# Nanobody design against a Roadblock/LC7 protein

The target is a Roadblock/LC7 domain-containing protein from a Gemmatimonadales bacterium.

Target sequence: MSPTNAVLERVTRVPGVRGSLLISGTDGLVVAERLMDGIDGRAIAALAANLIQRLVRATAGAGMRIPTFVHLRGNTGSVLAAPGRNDLVLVALAGVDANLGLARVEMLDAVGRLA

Starting nanobody, numbered sequentially: QVQLVESGGGLVQPGGSLRLSCAASGFTFSDAEMNWYRQVPGQGLEWVTSITITGTTHYADSVKGRFTVSRDNPKSTVSLQMNSLKPEDTGVYYCMAYLVDFPGEDHWGQGTQVTVSS

Predicted complex (target, then binder):
Amino acid sequence: MSPTNAVLERVTRVPGVRGSLLISGTDGLVVAERLMDGIDGRAIAALAANLIQRLVRATAGAGMRIPTFVHLRGNTGSVLAAPGRNDLVLVALAGVDANLGLARVEMLDAVGRLA
Amino acid sequence: QVQLVESGGGLVQPGGSLRLSCAASGFTFSDAEMNWYRQVPGQGLEWVTSITITGTTHYADSVKGRFTVSRDNPKSTVSLQMNSLKPEDTGVYYCMAYLVDFPGEDHWGQGTQVTVSS
């Protein structure tokens, strides 16, 4: 198993995480994915890339650093994102009762290893 | 200012019980997932248990069936009941609050020592 796929497997095994992706932040292309059935990886990647790009522009305009972790809470769950080096963004989809604290720890560790 | 203060640690014999408590302030407690981690001597931090904002609990396999996490939102406390303690449970136990509001951040207490020894 490649190091990228092993990282995605570890993140996805966090209770309540329904899938994870590694994407290009600039163009939203999926580099790797591990998703449950019925999840549209391309749509999630496009959403995550768009949001990260907007945060980069907003923080640069304000003289601020981009956050190392982003949590978007919705009605049916959450999208979690950890920007890494080399234009990579690690993304996870979490259900409403997911173990979010563990997901954050695992995602930050994972993105640090891939850099 | 976020503060988390753990208490209830101590020395106990194998097979014994302890109850840890974590008092929280400086944030909306009901909007935080609460977690317990432990640091075993010579090892890194190990996740022990979580309780979500809706009360759903998750446990590491090594403690499942022996440990019970609970929260009291009006009192801003999370508790960890530890039964059937083993020498392997020895470590510093940390309370961690994961704040679910954007951008998603964790905050850590200072820890409380638990020692399981004859």
């Amino acid at each position: 198993m490649s190091p990228t796929n092993a990282v995605l497997e570890r993140v996805t095994r966090v209770p309540g995480v329904r899938g994870s992706l590694l994407i290009s932040g600039t163009d939203g292309l999926v580099v790797a994915e591990r998703l449950m059935d019925g999840i549209d990886g391309r749509a999630i990647a496009a959403l995550a890339a768009n949001l990260i790009q907007r945060l980069v522009r907003a923080t640069a305009g304000a003289g601020m650093r981009i956050p190392t972790f982003v949590h978007l809470r919705g009605n049916t769950g959450s999208v979690l994102a950890a920007p890494g080096r080399n234009d990579l963004v690690l993304v996870a989809l979490a259900g409403v009762d997911a173990n979010l604290g563990l997901a954050r720890v695992e995602m930050l560790d994972a993105v640090g290893r891939l850099a | 200012q976020v503060q988390l203060v753990e208490s209830g640690g101590g020395l106990v014999q194998p097979g014994g019980s302890l109850r840890l408590s974590c008092a929280a302030s400086g944030f909306t407690f009901s909007d935080a997932e609460m977690n317990w981690y432990r640091q075993v001597p010579g090892q890194g931090l190990e996740w022990v248990t979580s309780i979500t904002i809706t009360g759903t609990t998750h446990y590491a396999d090594s403690v499942k069936g022996r440990f019970t996490v609970s929260r009291d939102n009006p009192k801003s406390t999370v508790s960890l009941q530890m039964n059937s303690l083993k020498p392997e449970d020895t470590g510093v136990y940390y309370c961690m609050a994961y704040l679910v509001d954007f951008p998603g951040e964790d905050h850590w207490g200072q820890g409380t020592q638990v020692t399981v020894s004859s």

All structures and binding outcomes here are computer predictions, and none has been measured in the laboratory.

## Mutant 1

Q: What happens on changing the binder's Pro103 to Ile, in CDR3?

A: The replacement is predicted to be harmful. Pro103 shares a backbone hydrogen bond with target His71, and the mutant cannot be placed reliably, which leaves the cause unclear. The starting nanobody remains the working design.

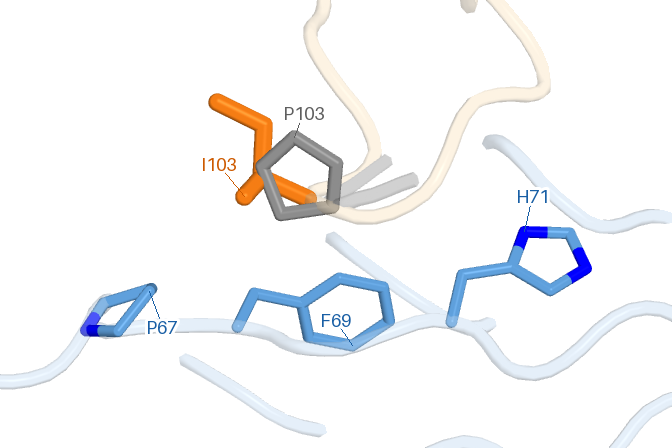
Pro103 to Ile near target Pro67, Phe69 and His71, with the old side chain gray, the new one orange and the target blue. Throughout, dashed lines are the polar contacts of just the one model drawn; some don't hold up in repeat predictions, and the text doesn't count them.

## Mutant 2

Q: How does the binder fare with Glu33 to Ser, Phe102 to Pro and Asp106 to Glu?

A: It is expected to be a much weaker binder, and the set is dropped. Glu33 in CDR1 hydrogen-bonds to the backbone of target Leu100 and Gly101, which serine may be too short to reach. In CDR3, Phe102 touches target Val70 and Asp106 forms a salt bridge with target Arg104. With no dependable model, the blame cannot be divided.

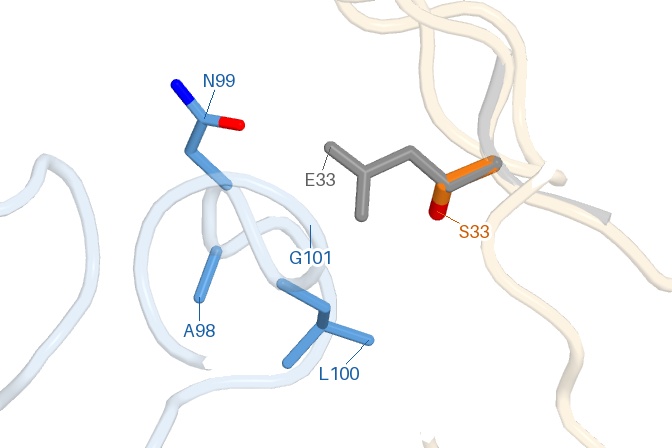
Glu33 to Ser, overlaid on the earlier pose, near target Asn99, Leu100 and Gly101.

## Mutant 3

Q: What about Thr52 to Ile, Tyr98 to Thr and Pro103 to Asp?

A: Together they are predicted to be very harmful, and none is kept. Thr52 in CDR2 rests against target Asp97. Tyr98 in CDR3 lies against target Phe69, His71, Leu100, Gly101 and Arg104, and hydrogen-bonds to His71. Threonine probably cannot cover that surface, though the mutant's position is uncertain and the other replacements may contribute.

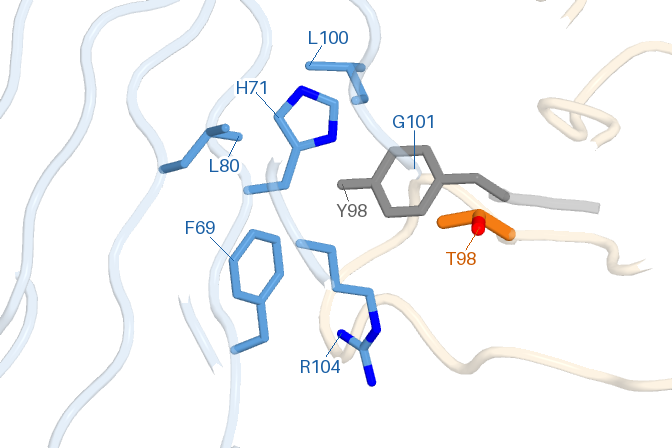
Tyr98 to Thr among target Phe69, His71, Leu100 and Arg104.

## Mutant 4

Q: What comes of Thr54 to Arg, Val100 to Met and Pro103 to Ile?

A: A much stronger binder is expected, and it becomes the working design. Arg54 in CDR2 lies against target Asp97, whose hydrogen bond now comes from the binder's Thr52 in place of Thr54. Met100 in CDR3 keeps valine's packing against target His71 and Arg73 and also reaches target Leu100. Ile103 meets target Pro67.

The backbone bonds from binder positions 100 and 103 to target His71 give way to one from Phe102, suggesting that the loop has resettled. Ile103 is unfavorable alone, so its effect seems to depend on its companions.

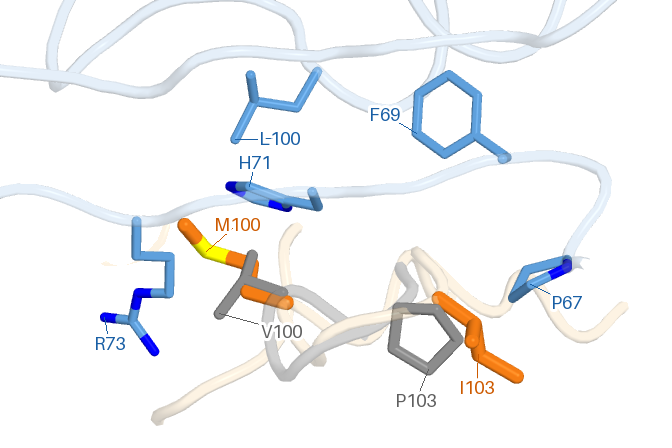
Val100 to Met and Pro103 to Ile beside target Pro67, His71, Arg73 and Leu100.

## Mutant 5

Q: What does Asp106 to Ser do on its own?

A: It is predicted to be helpful and joins the working design. The salt bridge with target Arg104 becomes a hydrogen bond, and the residues stay in close contact. A small neutral partner may suit this arginine because it costs less to strip of water than a charged one.

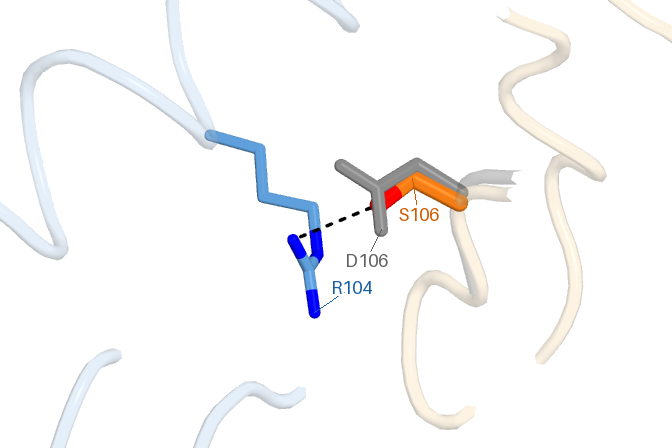
Asp106 to Ser next to target Arg104.

## Mutant 6

Q: How do Asn35 to Leu, His58 to Gln and Asp101 to Asn affect the binder?

A: The mutant is expected to be a stronger binder, so all three carry forward. Asn35 in CDR1 only grazes the target, whereas leucine settles against target Gly101 and Leu102, a plausible hydrophobic gain. Gln58 in CDR2 still touches target Pro15 but gives up histidine's contact with Asn99 and its hydrogen bond to the Asp97 backbone. Binder residue 101 merely brushes target His71 in either form. No replacement can be credited separately.

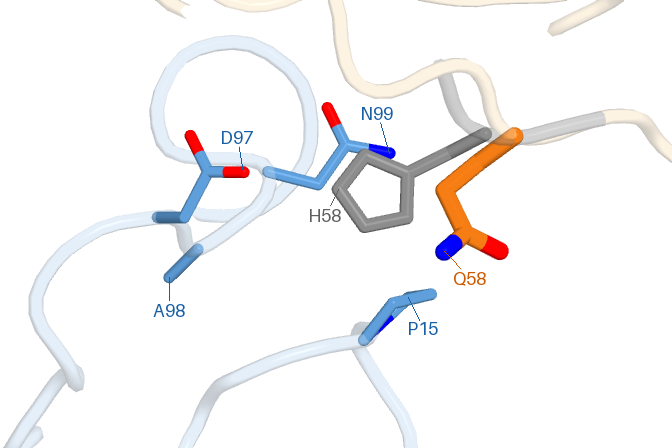
His58 to Gln near target Pro15, Asp97 and Asn99.

## Mutant 7

Q: What is the effect of Phe102 to Ser?

A: The prediction is that it is harmful, so Phe102 stays. In the working design, its ring sits against target Leu51, Leu55, Val70 and Leu72. Serine preserves the backbone hydrogen bond with target His71 but loses this hydrophobic packing, which probably explains the decline.

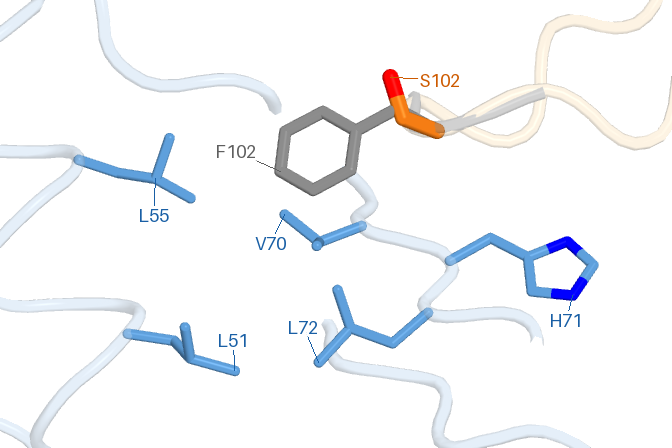
Phe102 to Ser facing target Leu51, Leu55, Val70 and Leu72.

## Mutant 8

Q: And Tyr98 to Gln?

A: This is expected to be a far weaker binder and is set aside. Glutamine can form hydrogen bonds, but lacks the broad ring that lies between the target's His71 strand and Leu100 helix. That shape probably matters, although the mutant has no trustworthy placement to confirm it.

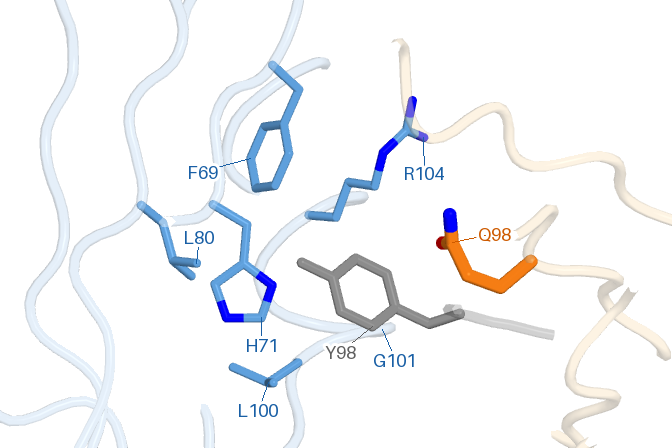
Tyr98 to Gln among target Phe69, His71, Leu100 and Arg104.

## Mutant 9

Q: What follows from Thr52 to Arg, Thr56 to Asn and Phe102 to Tyr?

A: The combination is predicted to be very harmful and is not adopted. Arg52 hydrogen-bonds to the backbone of target Asp97 and Ala98, and Gln58 gains a bond to target Asn99. However, Asn56 in CDR2 loses threonine's bond to Asp97, and the binder's Arg54 no longer rests on that residue. Tyr102 keeps its backbone bond but leaves the hydrophobic patch, perhaps because its hydroxyl fits poorly there.

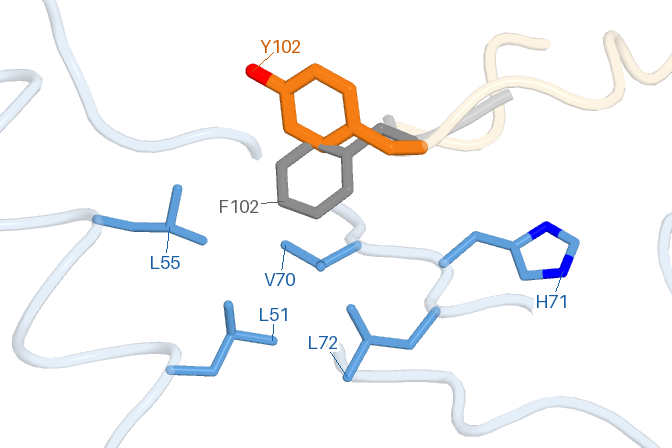
Phe102 to Tyr near target Leu51, Leu55, Val70 and Leu72.

## Mutant 10

Q: How does CDR3 respond to Met100 to Tyr, Phe102 to Met and Gly104 to Ser?

A: Expect a much weaker binder, leaving the working design unchanged. The replacements put a bulky ring beside target His71 and Arg73, remove the ring from the hydrophobic patch, and add a side chain to the binder's Gly104, whose backbone hydrogen-bonds to target Arg104. The model is too uncertain to show which matters.

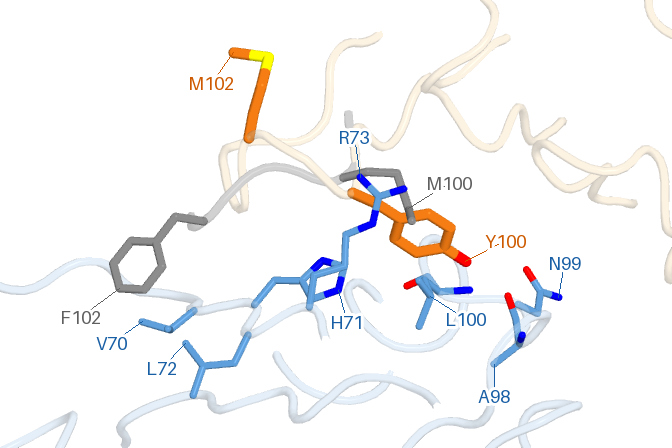
Met100 to Tyr and Phe102 to Met, overlaid on the earlier pose, near target Val70, His71, Arg73 and Leu100.

## Mutant 11

Q: What does Phe102 to His do?

A: It is predicted to be very harmful and is discarded. Histidine is aromatic but polar, so it probably suits the target's leucines and valine poorly. Why it fares worse than serine is unexplained, as no reliable complex emerges.

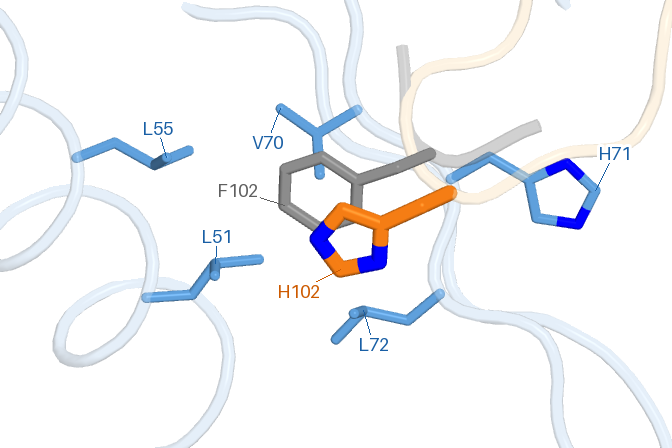
Phe102 to His, overlaid on the earlier pose, facing target Leu51, Leu55, Val70 and Leu72.

## Mutant 12

Q: What results from Leu35 to Ile, Tyr98 to His and Ser106 to Asn?

A: The expected result is a far weaker binder, which is not retained. Isoleucine changes the shape presented to target Gly101 and Leu102, histidine shrinks the ring at binder position 98, and asparagine enlarges the partner of target Arg104. The new contacts are unresolved, but glutamine's earlier result makes losing Tyr98 a likely contributor.

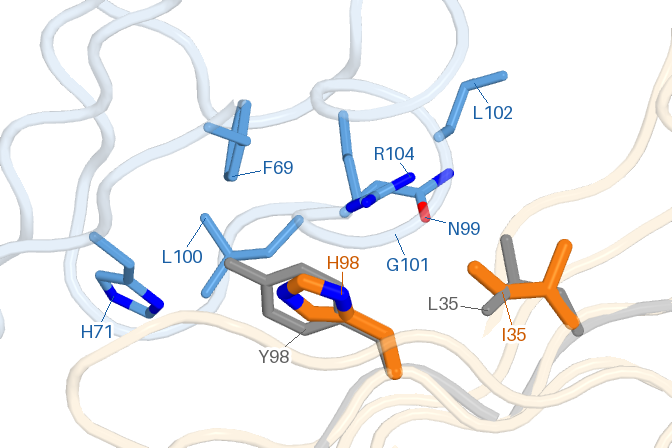
Tyr98 to His and Leu35 to Ile, overlaid on the earlier pose, near target Phe69, His71, Gly101 and Leu102.

## Mutant 13

Q: What if Thr52 to Arg and Tyr98 to His accompany Phe102 to Leu?

A: They are predicted to be very harmful and go no further. The mutant, which cannot be positioned with confidence, alters a hydrogen-bond partner of target Asp97 along with both CDR3 rings. Leucine is hydrophobic, but this mixture cannot show whether it would serve at binder position 102.

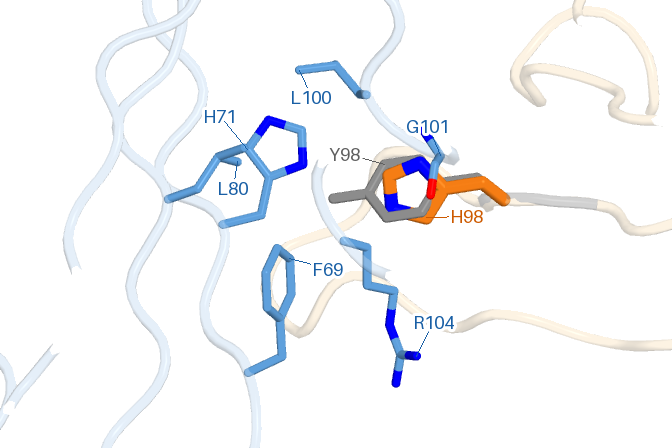
Tyr98 to His, overlaid on the earlier pose, among target Phe69, His71, Leu100 and Arg104.

## Mutant 14

Q: How do Glu33 to Gly, Thr52 to Ala and Thr56 to Ser turn out?

A: They give what is expected to be a much weaker binder, so the working design stands. Glycine cannot make Glu33's bonds to the backbone of target Leu100 and Gly101, and alanine lacks Thr52's hydroxyl for target Asp97, while Ser56 retains one. Lost polar anchoring is plausible, though the modelled arrangement is unreliable.

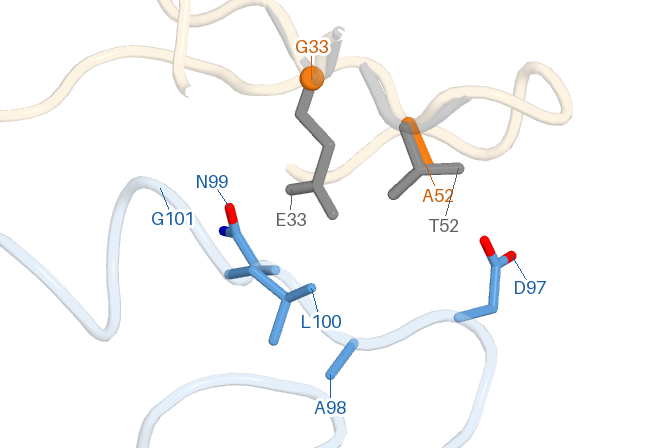
Glu33 to Gly and Thr52 to Ala, overlaid on the earlier pose, near target Asp97, Leu100 and Gly101.

## Mutant 15

Q: What about Gln58 to His, Met100 to Glu and Ile103 to Leu?

A: These are predicted to be harmless, but with no clear gain they are not kept. His58 regains contact with target Asn99, and the binder's Thr56 again rests on target Asp97. Glu100 holds target His71 and Leu100 but lets go of Arg73, despite their opposite charges. Leu103 touches target Pro67 as isoleucine does. Small gains and losses may cancel.

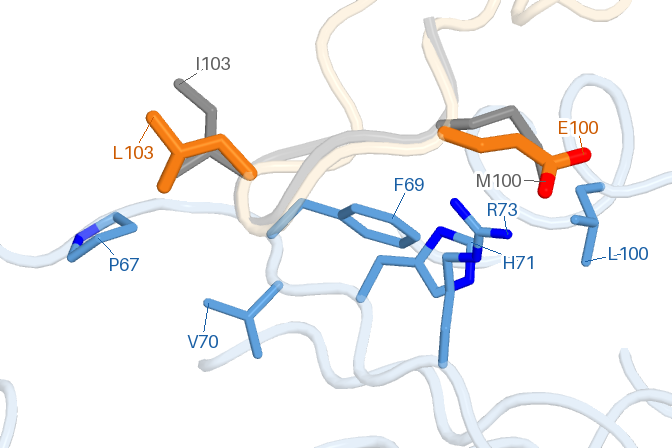
Met100 to Glu and Ile103 to Leu beside target Pro67, His71, Arg73 and Leu100.

## Mutant 16

Q: What is the outcome of Ile53 to Phe, Phe102 to His and Gly104 to Pro?

A: A far weaker binder is expected, and the mutant is dropped. Ile53 in CDR2 scarcely reaches target Arg73, while proline could distort the backbone that bonds to target Arg104. No dependable structure results, and His102, very unfavorable alone, could account for the decline.

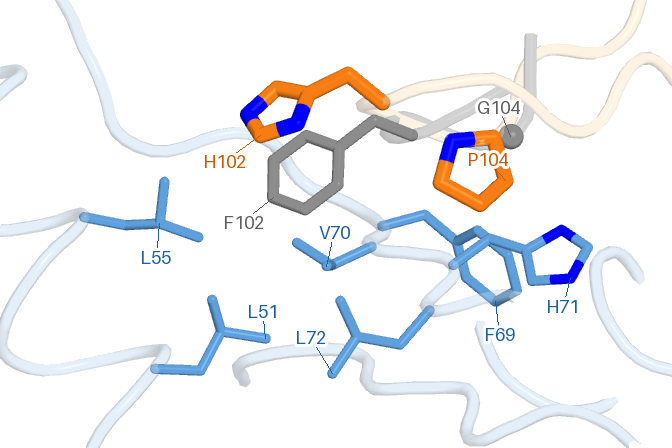
Phe102 to His and Gly104 to Pro, overlaid on the earlier pose, near target Leu51, Leu55, Phe69 and Val70.

## Mutant 17

Q: How does the binder take Ser50 to Lys, Phe102 to Ile and Gly104 to Thr?

A: This set is predicted to be very harmful and is left behind. Ser50 in CDR2 hydrogen-bonds to target Asn99, where a long lysine may not fit. Branched side chains at binder positions 102 and 104 could also disturb CDR3, but the uncertain model cannot test either idea.

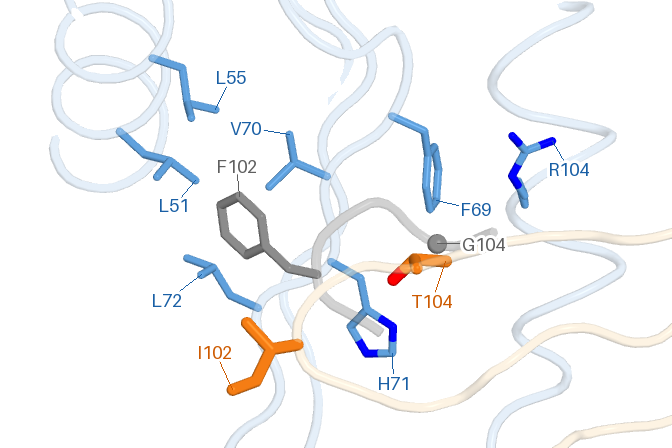
Phe102 to Ile and Gly104 to Thr, overlaid on the earlier pose, near target Leu55, Val70 and Arg104.

## Mutant 18

Q: What do Glu33 to Ala, Arg54 to Tyr and Thr56 to His produce?

A: The mutant is expected to be a much weaker binder and is not taken up. Alanine removes Glu33's hydrogen-bonding group. Rings replace Arg54, which lies against target Val96 and Asp97, and Thr56, which bonds to Asp97. Crowding or lost polar contacts could be responsible, but the new placement is unknown.

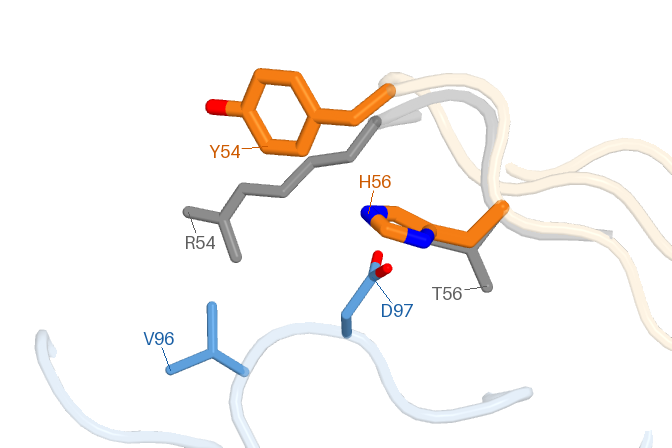
Arg54 to Tyr and Thr56 to His, overlaid on the earlier pose, beside target Val96 and Asp97.

## Mutant 19

Q: What happens with Leu35 to Val, Ile53 to Val and Gly104 to Thr?

A: They are predicted to be very harmful, and the working design holds. Val35 may fall short of target Gly101 and Leu102, and threonine may restrict a backbone shape that glycine allows. Ile53 has little contact to lose. Without a credible complex, these remain inferences.

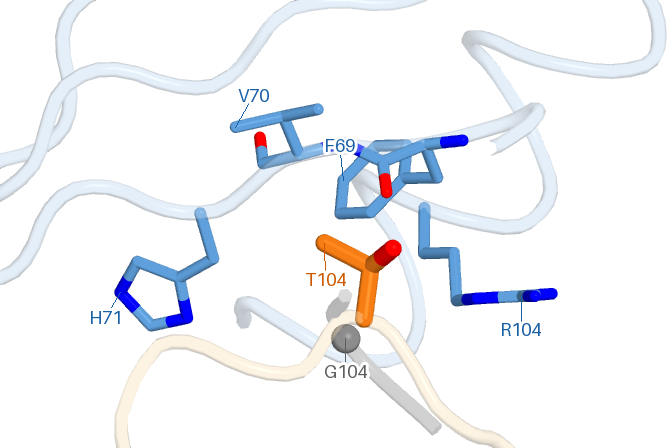
Gly104 to Thr, overlaid on the earlier pose, near target Phe69, His71 and Arg104.

## What this target wants from a binder

The best design is mutant 6, which includes the replacements from mutants 4 and 5. Its interface is modelled with confidence, and it is expected to be a much stronger binder than the starting nanobody.

Final sequence: QVQLVESGGGLVQPGGSLRLSCAASGFTFSDAEMLWYRQVPGQGLEWVTSITIRGTTQYADSVKGRFTVSRDNPKSTVSLQMNSLKPEDTGVYYCMAYLMNFIGESHWGQGTQVTVSS

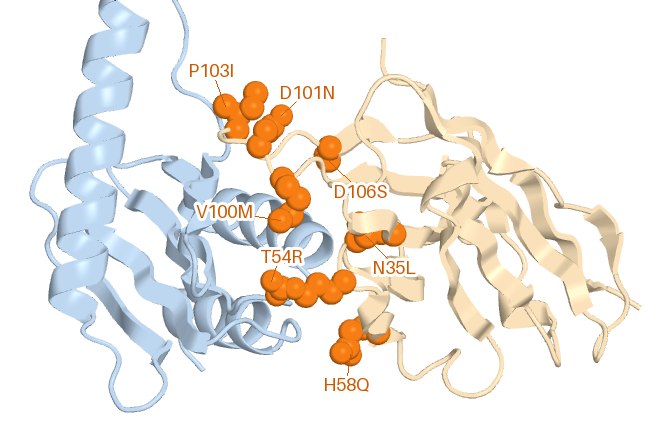
The final complex, with the target pale blue, the binder pale orange and the side chains changed from the start as orange spheres.

The predictions most clearly favor two rings in the binder's CDR3: Tyr98, spanning the target's His71 strand and Leu100 helix, and Phe102, against target Leu51, Leu55, Val70 and Leu72. Neutral serine is preferred to aspartate at binder position 106, beside target Arg104.

Evidence elsewhere comes mostly from combined replacements. It favors hydrophobic Leu35 against target Gly101 and Leu102, Glu33 reaching the target's backbone, and small hydroxyl side chains at binder positions 50, 52 and 56 for target Asn99 and Asp97, with Arg54 alongside. Binder positions 58, 100 and 103 appear to allow some variation.

The predictions argue against replacing Tyr98, putting polar residues at binder position 102 and, less certainly, shortening Glu33, crowding target Asp97 or adding a side chain to the binder's Gly104.